Nanobody design against an Rrf2 family transcriptional regulator

The target is an Rrf2 family transcriptional regulator: MLSQKTRYAIRALQHLADRYRQGPVPLNEIATRQNIPSKFLTVILSELSREGLVATQRGRDGGYWLALAPVDISYGDIVRLTRGSLALTPCASRFAHESCTNCLPESECRLHRVMLRVRDETAKVLDSISLAEPFAAMDEA

The starting nanobody, numbered sequentially like the target, is: EVQLVESGGGVVQPGGSLRLSCVASRIPSDSRLMAWYRQTPGNQRDWLATISGRGRTYYADSVKGRFTVSRDNAKNTVYLQMNSLRPEDTALYYCRDFSSYYWGQGTLVTVSS

Structure prediction before any mutation:
Amino acid sequence: MLSQKTRYAIRALQHLADRYRQGPVPLNEIATRQNIPSKFLTVILSELSREGLVATQRGRDGGYWLALAPVDISYGDIVRLTRGSLALTPCASRFAHESCTNCLPESECRLHRVMLRVRDETAKVLDSISLAEPFAAMDEA
Amino acid sequence: EVQLVESGGGVVQPGGSLRLSCVASRIPSDSRLMAWYRQTPGNQRDWLATISGRGRTYYADSVKGRFTVSRDNAKNTVYLQMNSLRPEDTALYYCRDFSSYYWGQGTLVTVSS
């Protein structure tokens, strides 16, 4: 399941993507419009800034904005950054692999094979959708 | 799986240059974003530069104009060209694939007279 942190990070980044190149976005605007507790949002945005997804400016005319174009940020990038992995089990993680405690060797574990396929399909979907995806275009279908 | 190996660090005088490399040492990631960071003792890791799969580049203000990120997709390699180095650039430098949870061991850059 996506964590509350991951869900809030996604909504904050979607808000910033909608405001891309329109100047700094105040914290209160993001918190109010996305219904995110302000203190938690501050922590999330600070982490995203340290990772290079968000830029910030202090002062009266300050705020937050995307450090990258929305087309360059996939949902897979955001989930991996905030959750760490797309895999449902540690042994199926491509980039954060951990062997299961008390499990069969991976070469003999059929569950491992299933979970690798689930991870790969999840990655295909999430890595193909960027923050530039137009929601209005989806409504026209 | 996929591992990222940083190299090219060393000792250089102020004003000097270094080129860092980040090579995928196994099956390449399908990542669109690759980034460089650095860390000094007692401080958090700082973002420096990002390059997209299509080659678009982004820089932190602290290094803009001095550092250049580039990539060679045929070699699964990302480079960081560092010019006009200053003592405050002394740090352990890491590359990262944004699709990856892993941090490499890093490559040390020391700028001293």
């Amino acid at each position: 399941m996506l964590s509350q942190k991951t869900r809030y990070a996604i909504r904050a980044l979607q808000h910033l993507a909608d405001r891309y190149r329109q100047g700094p976005v105040p914290l209160n605007e993001i918190a109010t419009r996305q219904n995110i507790p302000s203190k938690f949002l501050t922590v999330i945005l600070s982490e995203l800034s340290r990772e290079g997804l968000v830029a910030t400016q202090r002062g009266r005319d300050g705020g937050y904005w995307l450090a990258l174009a929305p087309v360059d940020i996939s949902y897979g990038d955001i989930v991996r950054l905030t959750r760490g992995s797309l895999a449902l089990t540690p042994c199926a993680s491509r980039f954060a692999h951990e062997s299961c405690t008390n499990c069969l060797p991976e070469s003999e574990c059929r569950l491992h094979r299933v979970m690798l396929r689930v991870r790969d399909e999840t990655a295909k979907v999430l890595d193909s959708i960027s923050l530039a995806e137009p929601f209005a275009a989806m409504d026209e279908a | 799986e996929v591992q990222l190996v940083e190299s090219g660090g060393g000792v250089v005088q102020p004003g000097g240059s270094l080129r860092l490399s980040c090579v995928a040492s196994r099956i390449p990631s399908d990542s669109r974003l690759m980034a460089w960071y650095r860390q000094t003792p007692g401080n958090q890791r700082d973002w420096l530069a990002t390059i997209s799969g299509r080659g678009r580049t982004y820089y932190a203000d602290s290094v803009k104009g001095r550092f250049t990120v580039s990539r060679d997709n045929a070699k699964n390699t990302v480079y960081l060209q560092m010019n006009s180095l200053r003592p405050e650039d002394t740090a352990l430098y890491y590359c990262r694939d944004f699709s990856s949870y892993y941090w490499g061991q890093g490559t040390l850059v020391t700028v001293s007279s």

All structures and binding effects described here come from computation, and none has been measured.

The mutant with arginine 32 to phenylalanine and leucine 33 to isoleucine is predicted to bind worse than the starting design, which serves as the reference. Binder position 32 trades a hydrogen bond to the target's Val71 backbone for packing against Phe95, while position 33 shifts from the target's Leu68 to Asp77. Either loss could be responsible.

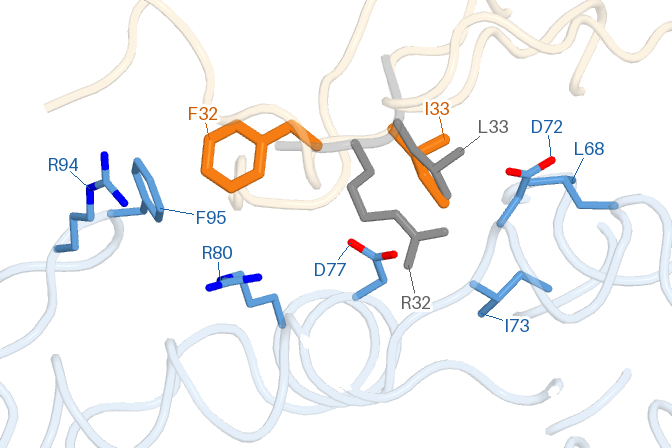
Arginine 32 to phenylalanine and leucine 33 to isoleucine near target Leu68, Asp77 and Phe95, with old side chains gray, new ones orange and target residues blue. Only one of the repeated predictions is pictured each time, with dashes for its possible hydrogen bonds; the discussion ignores those that don't recur across predictions.

If arginine 32 to valine and tyrosine 101 to arginine are introduced, predicted binding stays about the same, and the reference stands. Val32 makes no lasting contact, and Arg101 only grazes the target where tyrosine lay against its Gly84 and Ala96. Neither original side chain seems essential.

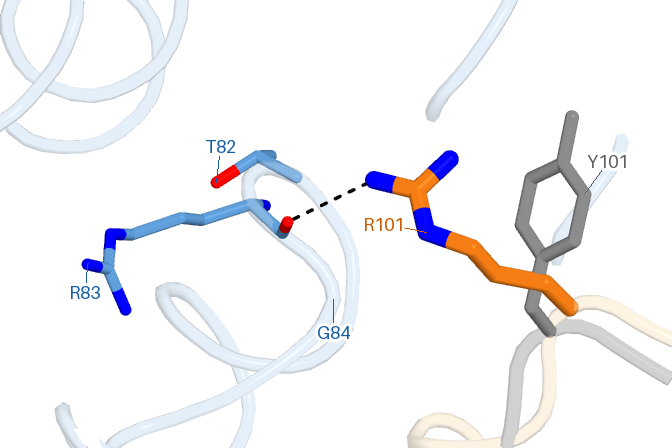
Tyrosine 101 to arginine beside target Thr82, Arg83 and Gly84, with the old binder overlaid on the new pose.

Combining serine 29 to glycine, tyrosine 58 to phenylalanine, serine 99 to aspartate and tyrosine 102 to leucine is very harmful to predicted binding. No reliable binding mode emerges. Of the replaced residues, only Tyr58 in CDR2 is well engaged, resting on the target's Leu68 and hydrogen bonding to its Asp72 and Ala69 backbone. Losing that hydroxyl is a plausible cause.

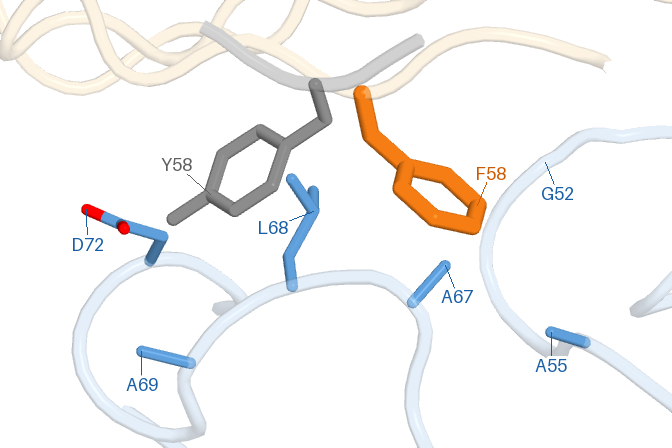
Tyrosine 58 to phenylalanine near target Leu68, Ala69 and Asp72.

With tyrosine 58 to glutamate, arginine 96 to tyrosine, tyrosine 101 to phenylalanine and tyrosine 102 to valine, the mutant is expected to bind far more weakly than the reference. Its placement is uncertain, but it necessarily loses the salt bridge from binder Arg96 to target Glu51. Glu58 would also bring negative charge toward the target's Asp72.

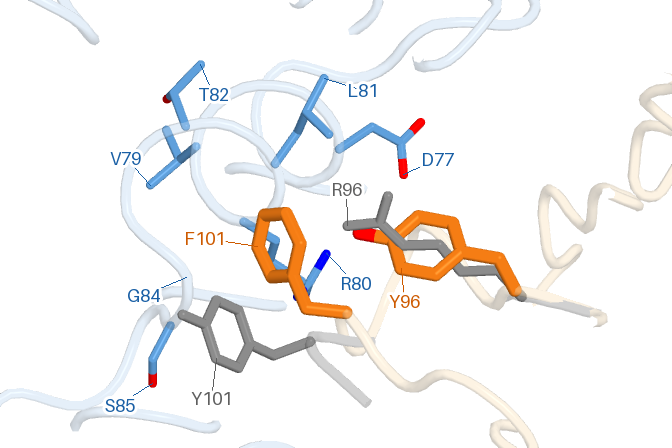
Tyrosine 101 to phenylalanine and arginine 96 to tyrosine, overlaid on the earlier pose near target Arg80, Leu81 and Gly84.

As for tyrosine 58 to phenylalanine with arginine 96 to proline, the binder ends up with much worse predicted binding. It again has no dependable pose. Both the hydroxyl and the salt bridge are gone, and proline may distort the base of CDR3, so blame cannot be apportioned.

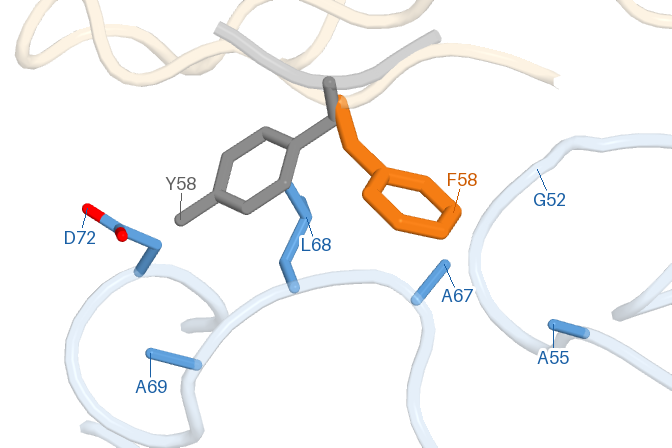
Tyrosine 58 to phenylalanine beside target Ala67, Leu68, Ala69 and Asp72.

The mutant carrying arginine 32 to phenylalanine and arginine 56 to isoleucine is predicted to bind about as well as the reference, which is kept. Phe32 finds no stable partner. Ile56 gives up a salt bridge to target Asp72, but binder Arg54 takes it over, probably compensating. Tolerance of Phe32 here casts suspicion on Ile33 in the first mutant.

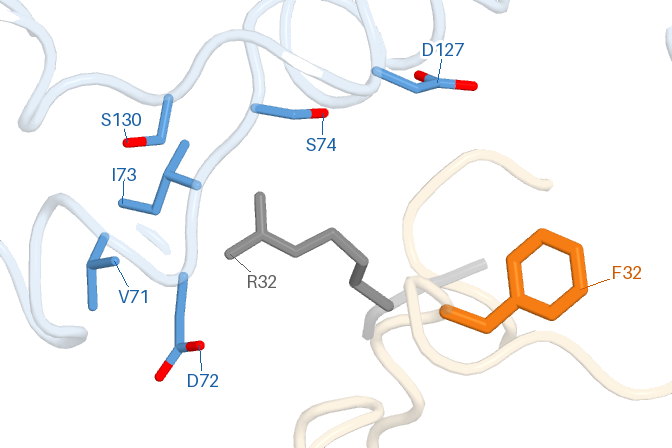
Arginine 32 to phenylalanine near target Val71, Asp72 and Ile73.

If aspartate 30 to serine and serine 99 to tryptophan are introduced, predicted binding improves, and this mutant becomes the reference. Position 30 has no consistent contact either way. In CDR3, where serine hardly reached the target, Trp99 packs against its Arg80, Phe95 and Asp127 and hydrogen bonds to Asp77. A broad ring with a hydrogen bond donor suits this mixed surface and likely explains the gain, though it is not tested alone. Binder Ile27 also gains contact with target Arg94 and Phe95, and binder Ser52 bonds to Asp72.

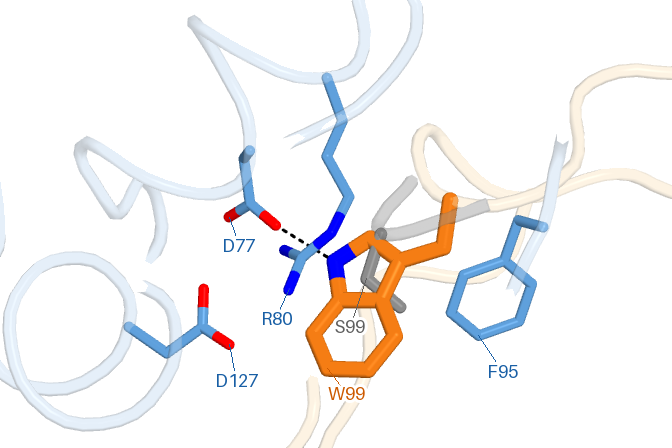
Serine 99 to tryptophan among target Asp77, Arg80, Phe95 and Asp127.

Together, arginine 32 to isoleucine, leucine 33 to phenylalanine, tyrosine 101 to tryptophan and tyrosine 102 to glycine badly damage predicted binding. The mutant cannot be placed with confidence. In the reference, Arg32 meets the target's Phe95, Tyr101 its Ala96, and Leu33 its Leu68 and Asp77. Larger rings at 33 and 101 may not fit.

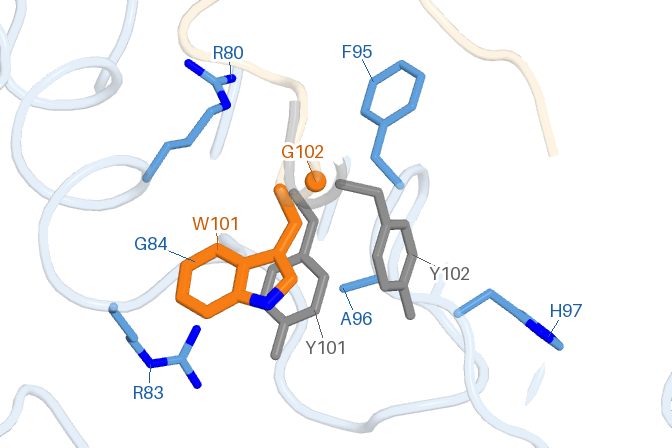
Tyrosine 101 to tryptophan and tyrosine 102 to glycine near target Gly84, Phe95 and Ala96.

With leucine 33 to phenylalanine, serine 52 to phenylalanine, phenylalanine 98 to leucine and tyrosine 101 to valine, computed binding is far weaker than the reference's. No convincing complex forms. Phe52 cannot keep serine's hydrogen bond to target Asp72, and Leu98 may cover the target's Leu53, Asp77 and Leu81 less well than the ring does.

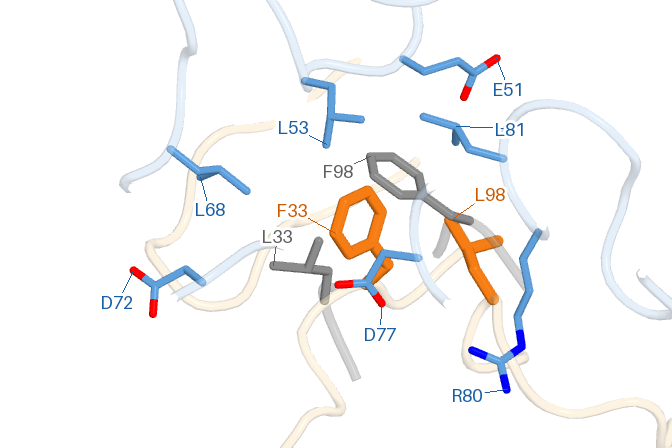
Phenylalanine 98 to leucine and leucine 33 to phenylalanine near target Leu53, Leu68, Asp77 and Leu81.

As for leucine 33 to glycine, arginine 56 to lysine, arginine 96 to glutamate and phenylalanine 98 to proline, predicted binding ends up much worse. With the pose unresolved, chemistry offers only suggestions: two hydrophobic contacts are stripped away, and Glu96 could repel the target's Glu51.

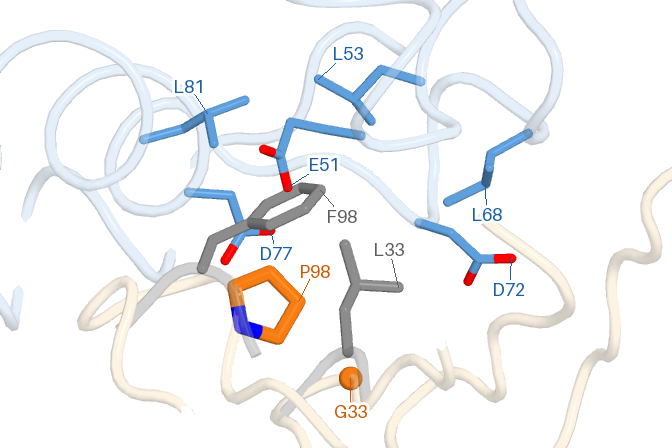
Phenylalanine 98 to proline and leucine 33 to glycine, overlaid on the earlier pose near target Leu53, Leu68 and Leu81.

The mutant with leucine 33 to proline, tyrosine 58 to lysine, phenylalanine 98 to valine and tyrosine 101 to glycine is predicted to bind far worse. It settles into no clear orientation. Three aromatic rings vanish at once, probably removing much of the packing against the target's Leu53, Leu68, Leu81 and Ala96.

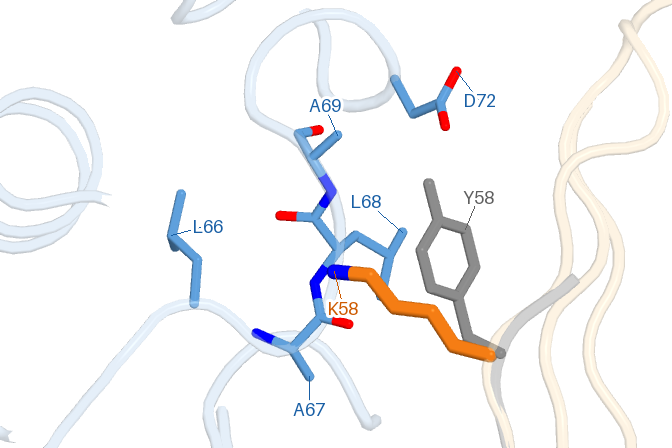
Tyrosine 58 to lysine, overlaid on the earlier pose near target Leu68, Ala69 and Asp72.

If isoleucine 27 to phenylalanine, leucine 33 to arginine, phenylalanine 98 to methionine and serine 100 to leucine are introduced, predicted binding weakens. Arg33 leaves the target's Leu68 but bonds to its Asp72 backbone and pairs with Asp77, while Leu100 reaches Phe95. The losses apparently outweigh these gains: Phe27 disengages from target Arg94 and Phe95, Met98 retains only Leu53, and binder Ser52 loses its hydrogen bond.

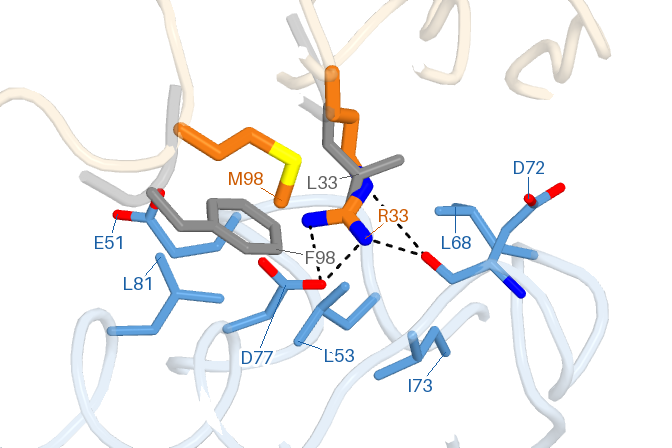
Leucine 33 to arginine and phenylalanine 98 to methionine near target Leu53, Asp72, Asp77 and Leu81.

Combining leucine 33 to asparagine, arginine 56 to serine, serine 100 to threonine and tyrosine 101 to threonine benefits predicted binding, and this mutant becomes the reference. In CDR1, Asn33 hydrogen bonds to the target's Asp77 and Asp72 backbone, a polar setting that plausibly suits an amide better than leucine. Binder Thr50 and Phe98 take up leucine's contact with target Leu68. Thr100 gains packing against the target's Phe95, and position 101 moves from its Ala96 to Gly84. Ser56 drops the salt bridge to Asp72, although binder Arg54 supplies one. No single replacement can be credited.

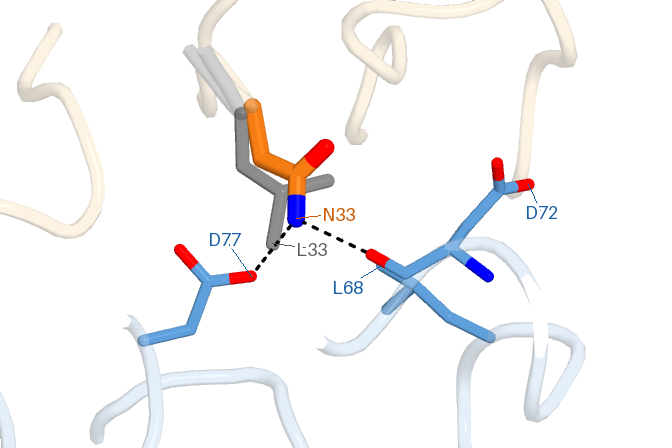
Leucine 33 to asparagine beside target Leu68, Asp72 and Asp77.

With serine 52 to isoleucine, arginine 54 to serine, serine 56 to asparagine and arginine 96 to phenylalanine, the mutant is expected to bind much more weakly than the reference. Target Asp72 loses its salt bridge and its hydrogen bonds from binder positions 52 and 33, gaining one from Asn56. Phe96 touches target Leu81 but abandons the Glu51 salt bridge. Depriving both acids of their charged partners is a likely cause.

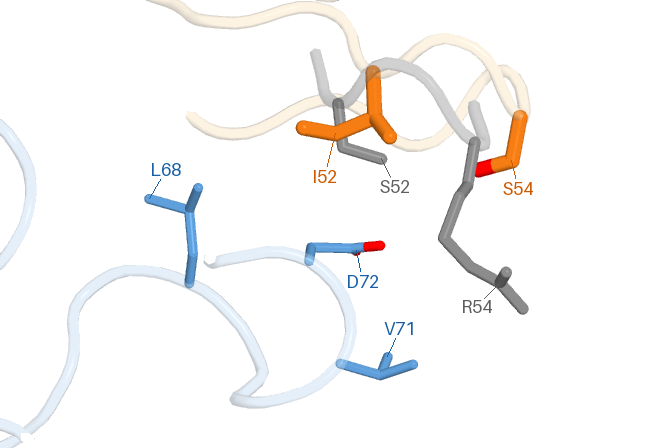
Serine 52 to isoleucine and arginine 54 to serine near target Val71 and Asp72.

As for tyrosine 58 to tryptophan with tyrosine 102 to tryptophan, predicted binding ends up far worse. Trp58 keeps tyrosine's packing but exchanges hydrogen bonds to the target's Asp72 and Ala69 backbone for one to the Ala67 backbone. Position 102 only brushes target Phe95 either way, so the lost hydroxyl is the likelier explanation.

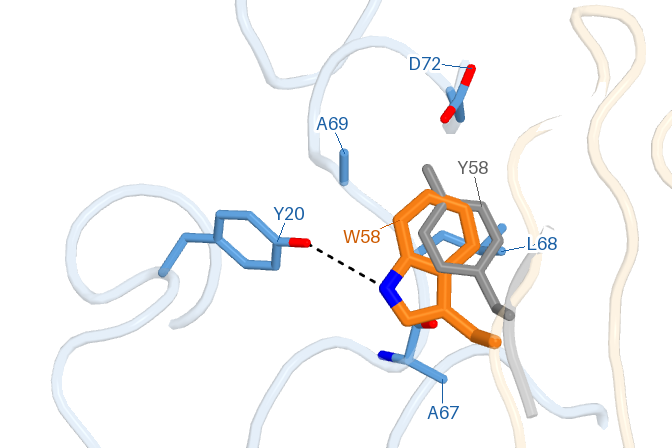
Tyrosine 58 to tryptophan beside target Ala67, Leu68, Ala69 and Asp72.

The mutant with tyrosine 58 to histidine and tryptophan 99 to arginine is predicted to bind far worse. His58 retains only contact with target Ala67. Arg99 loses the target's Asp77, Phe95 and Asp127 and, despite a backbone hydrogen bond to target Arg80, brings positive charge close to it. Both replacements probably contribute.

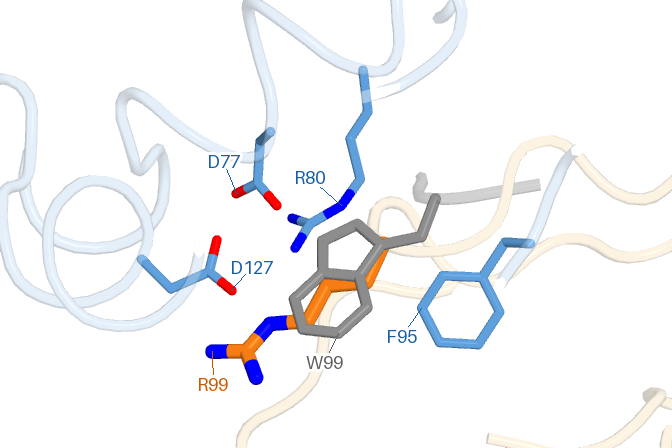
Tryptophan 99 to arginine among target Asp77, Arg80, Phe95 and Asp127.

The best design overall carries Ser30, Asn33, Ser56, Trp99, Thr100 and Thr101. It is predicted to bind far better than the starting nanobody, with moderate confidence in the modelled interface.

Its sequence is: EVQLVESGGGVVQPGGSLRLSCVASRIPSSSRNMAWYRQTPGNQRDWLATISGRGSTYYADSVKGRFTVSRDNAKNTVYLQMNSLRPEDTALYYCRDFWTTYWGQGTLVTVSS

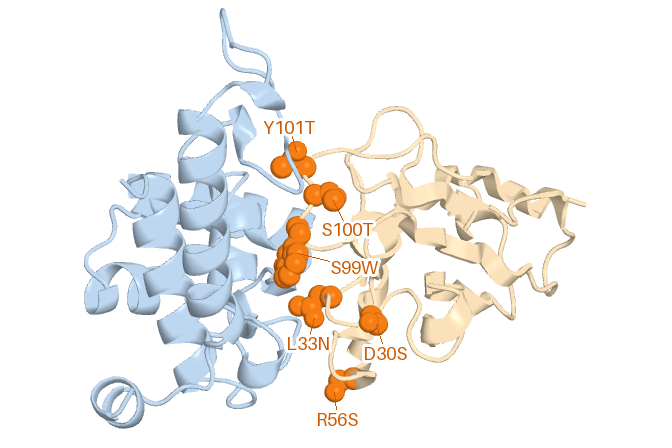
The final complex, with the target pale blue, the binder pale orange and side chains that differ from the start as orange spheres.

The predictions favor a binder that supplies polar partners to this target's acids and aromatic rings to the surfaces beside them. Target Asp72 is served by binder Tyr58, Ser52 and an arginine at 54 or 56, Asp77 by Asn33 and Trp99, and Glu51 by Arg96. Binder Phe98 covers the target's Leu53, Leu68 and Leu81, while Trp99 spans its Arg80, Phe95 and Asp127, with Ile27 and Thr100 adding to the packing on Phe95. Binder positions 32, 56 and 101 appear more forgiving.

The predictions argue against replacing binder Tyr58, Arg96 or Phe98, since every mutant that does so fares worse, though always alongside other replacements. They also discourage rings at 33 and 52, acidic side chains facing the target's Glu51 or Asp72, and positive charge beside its Arg80.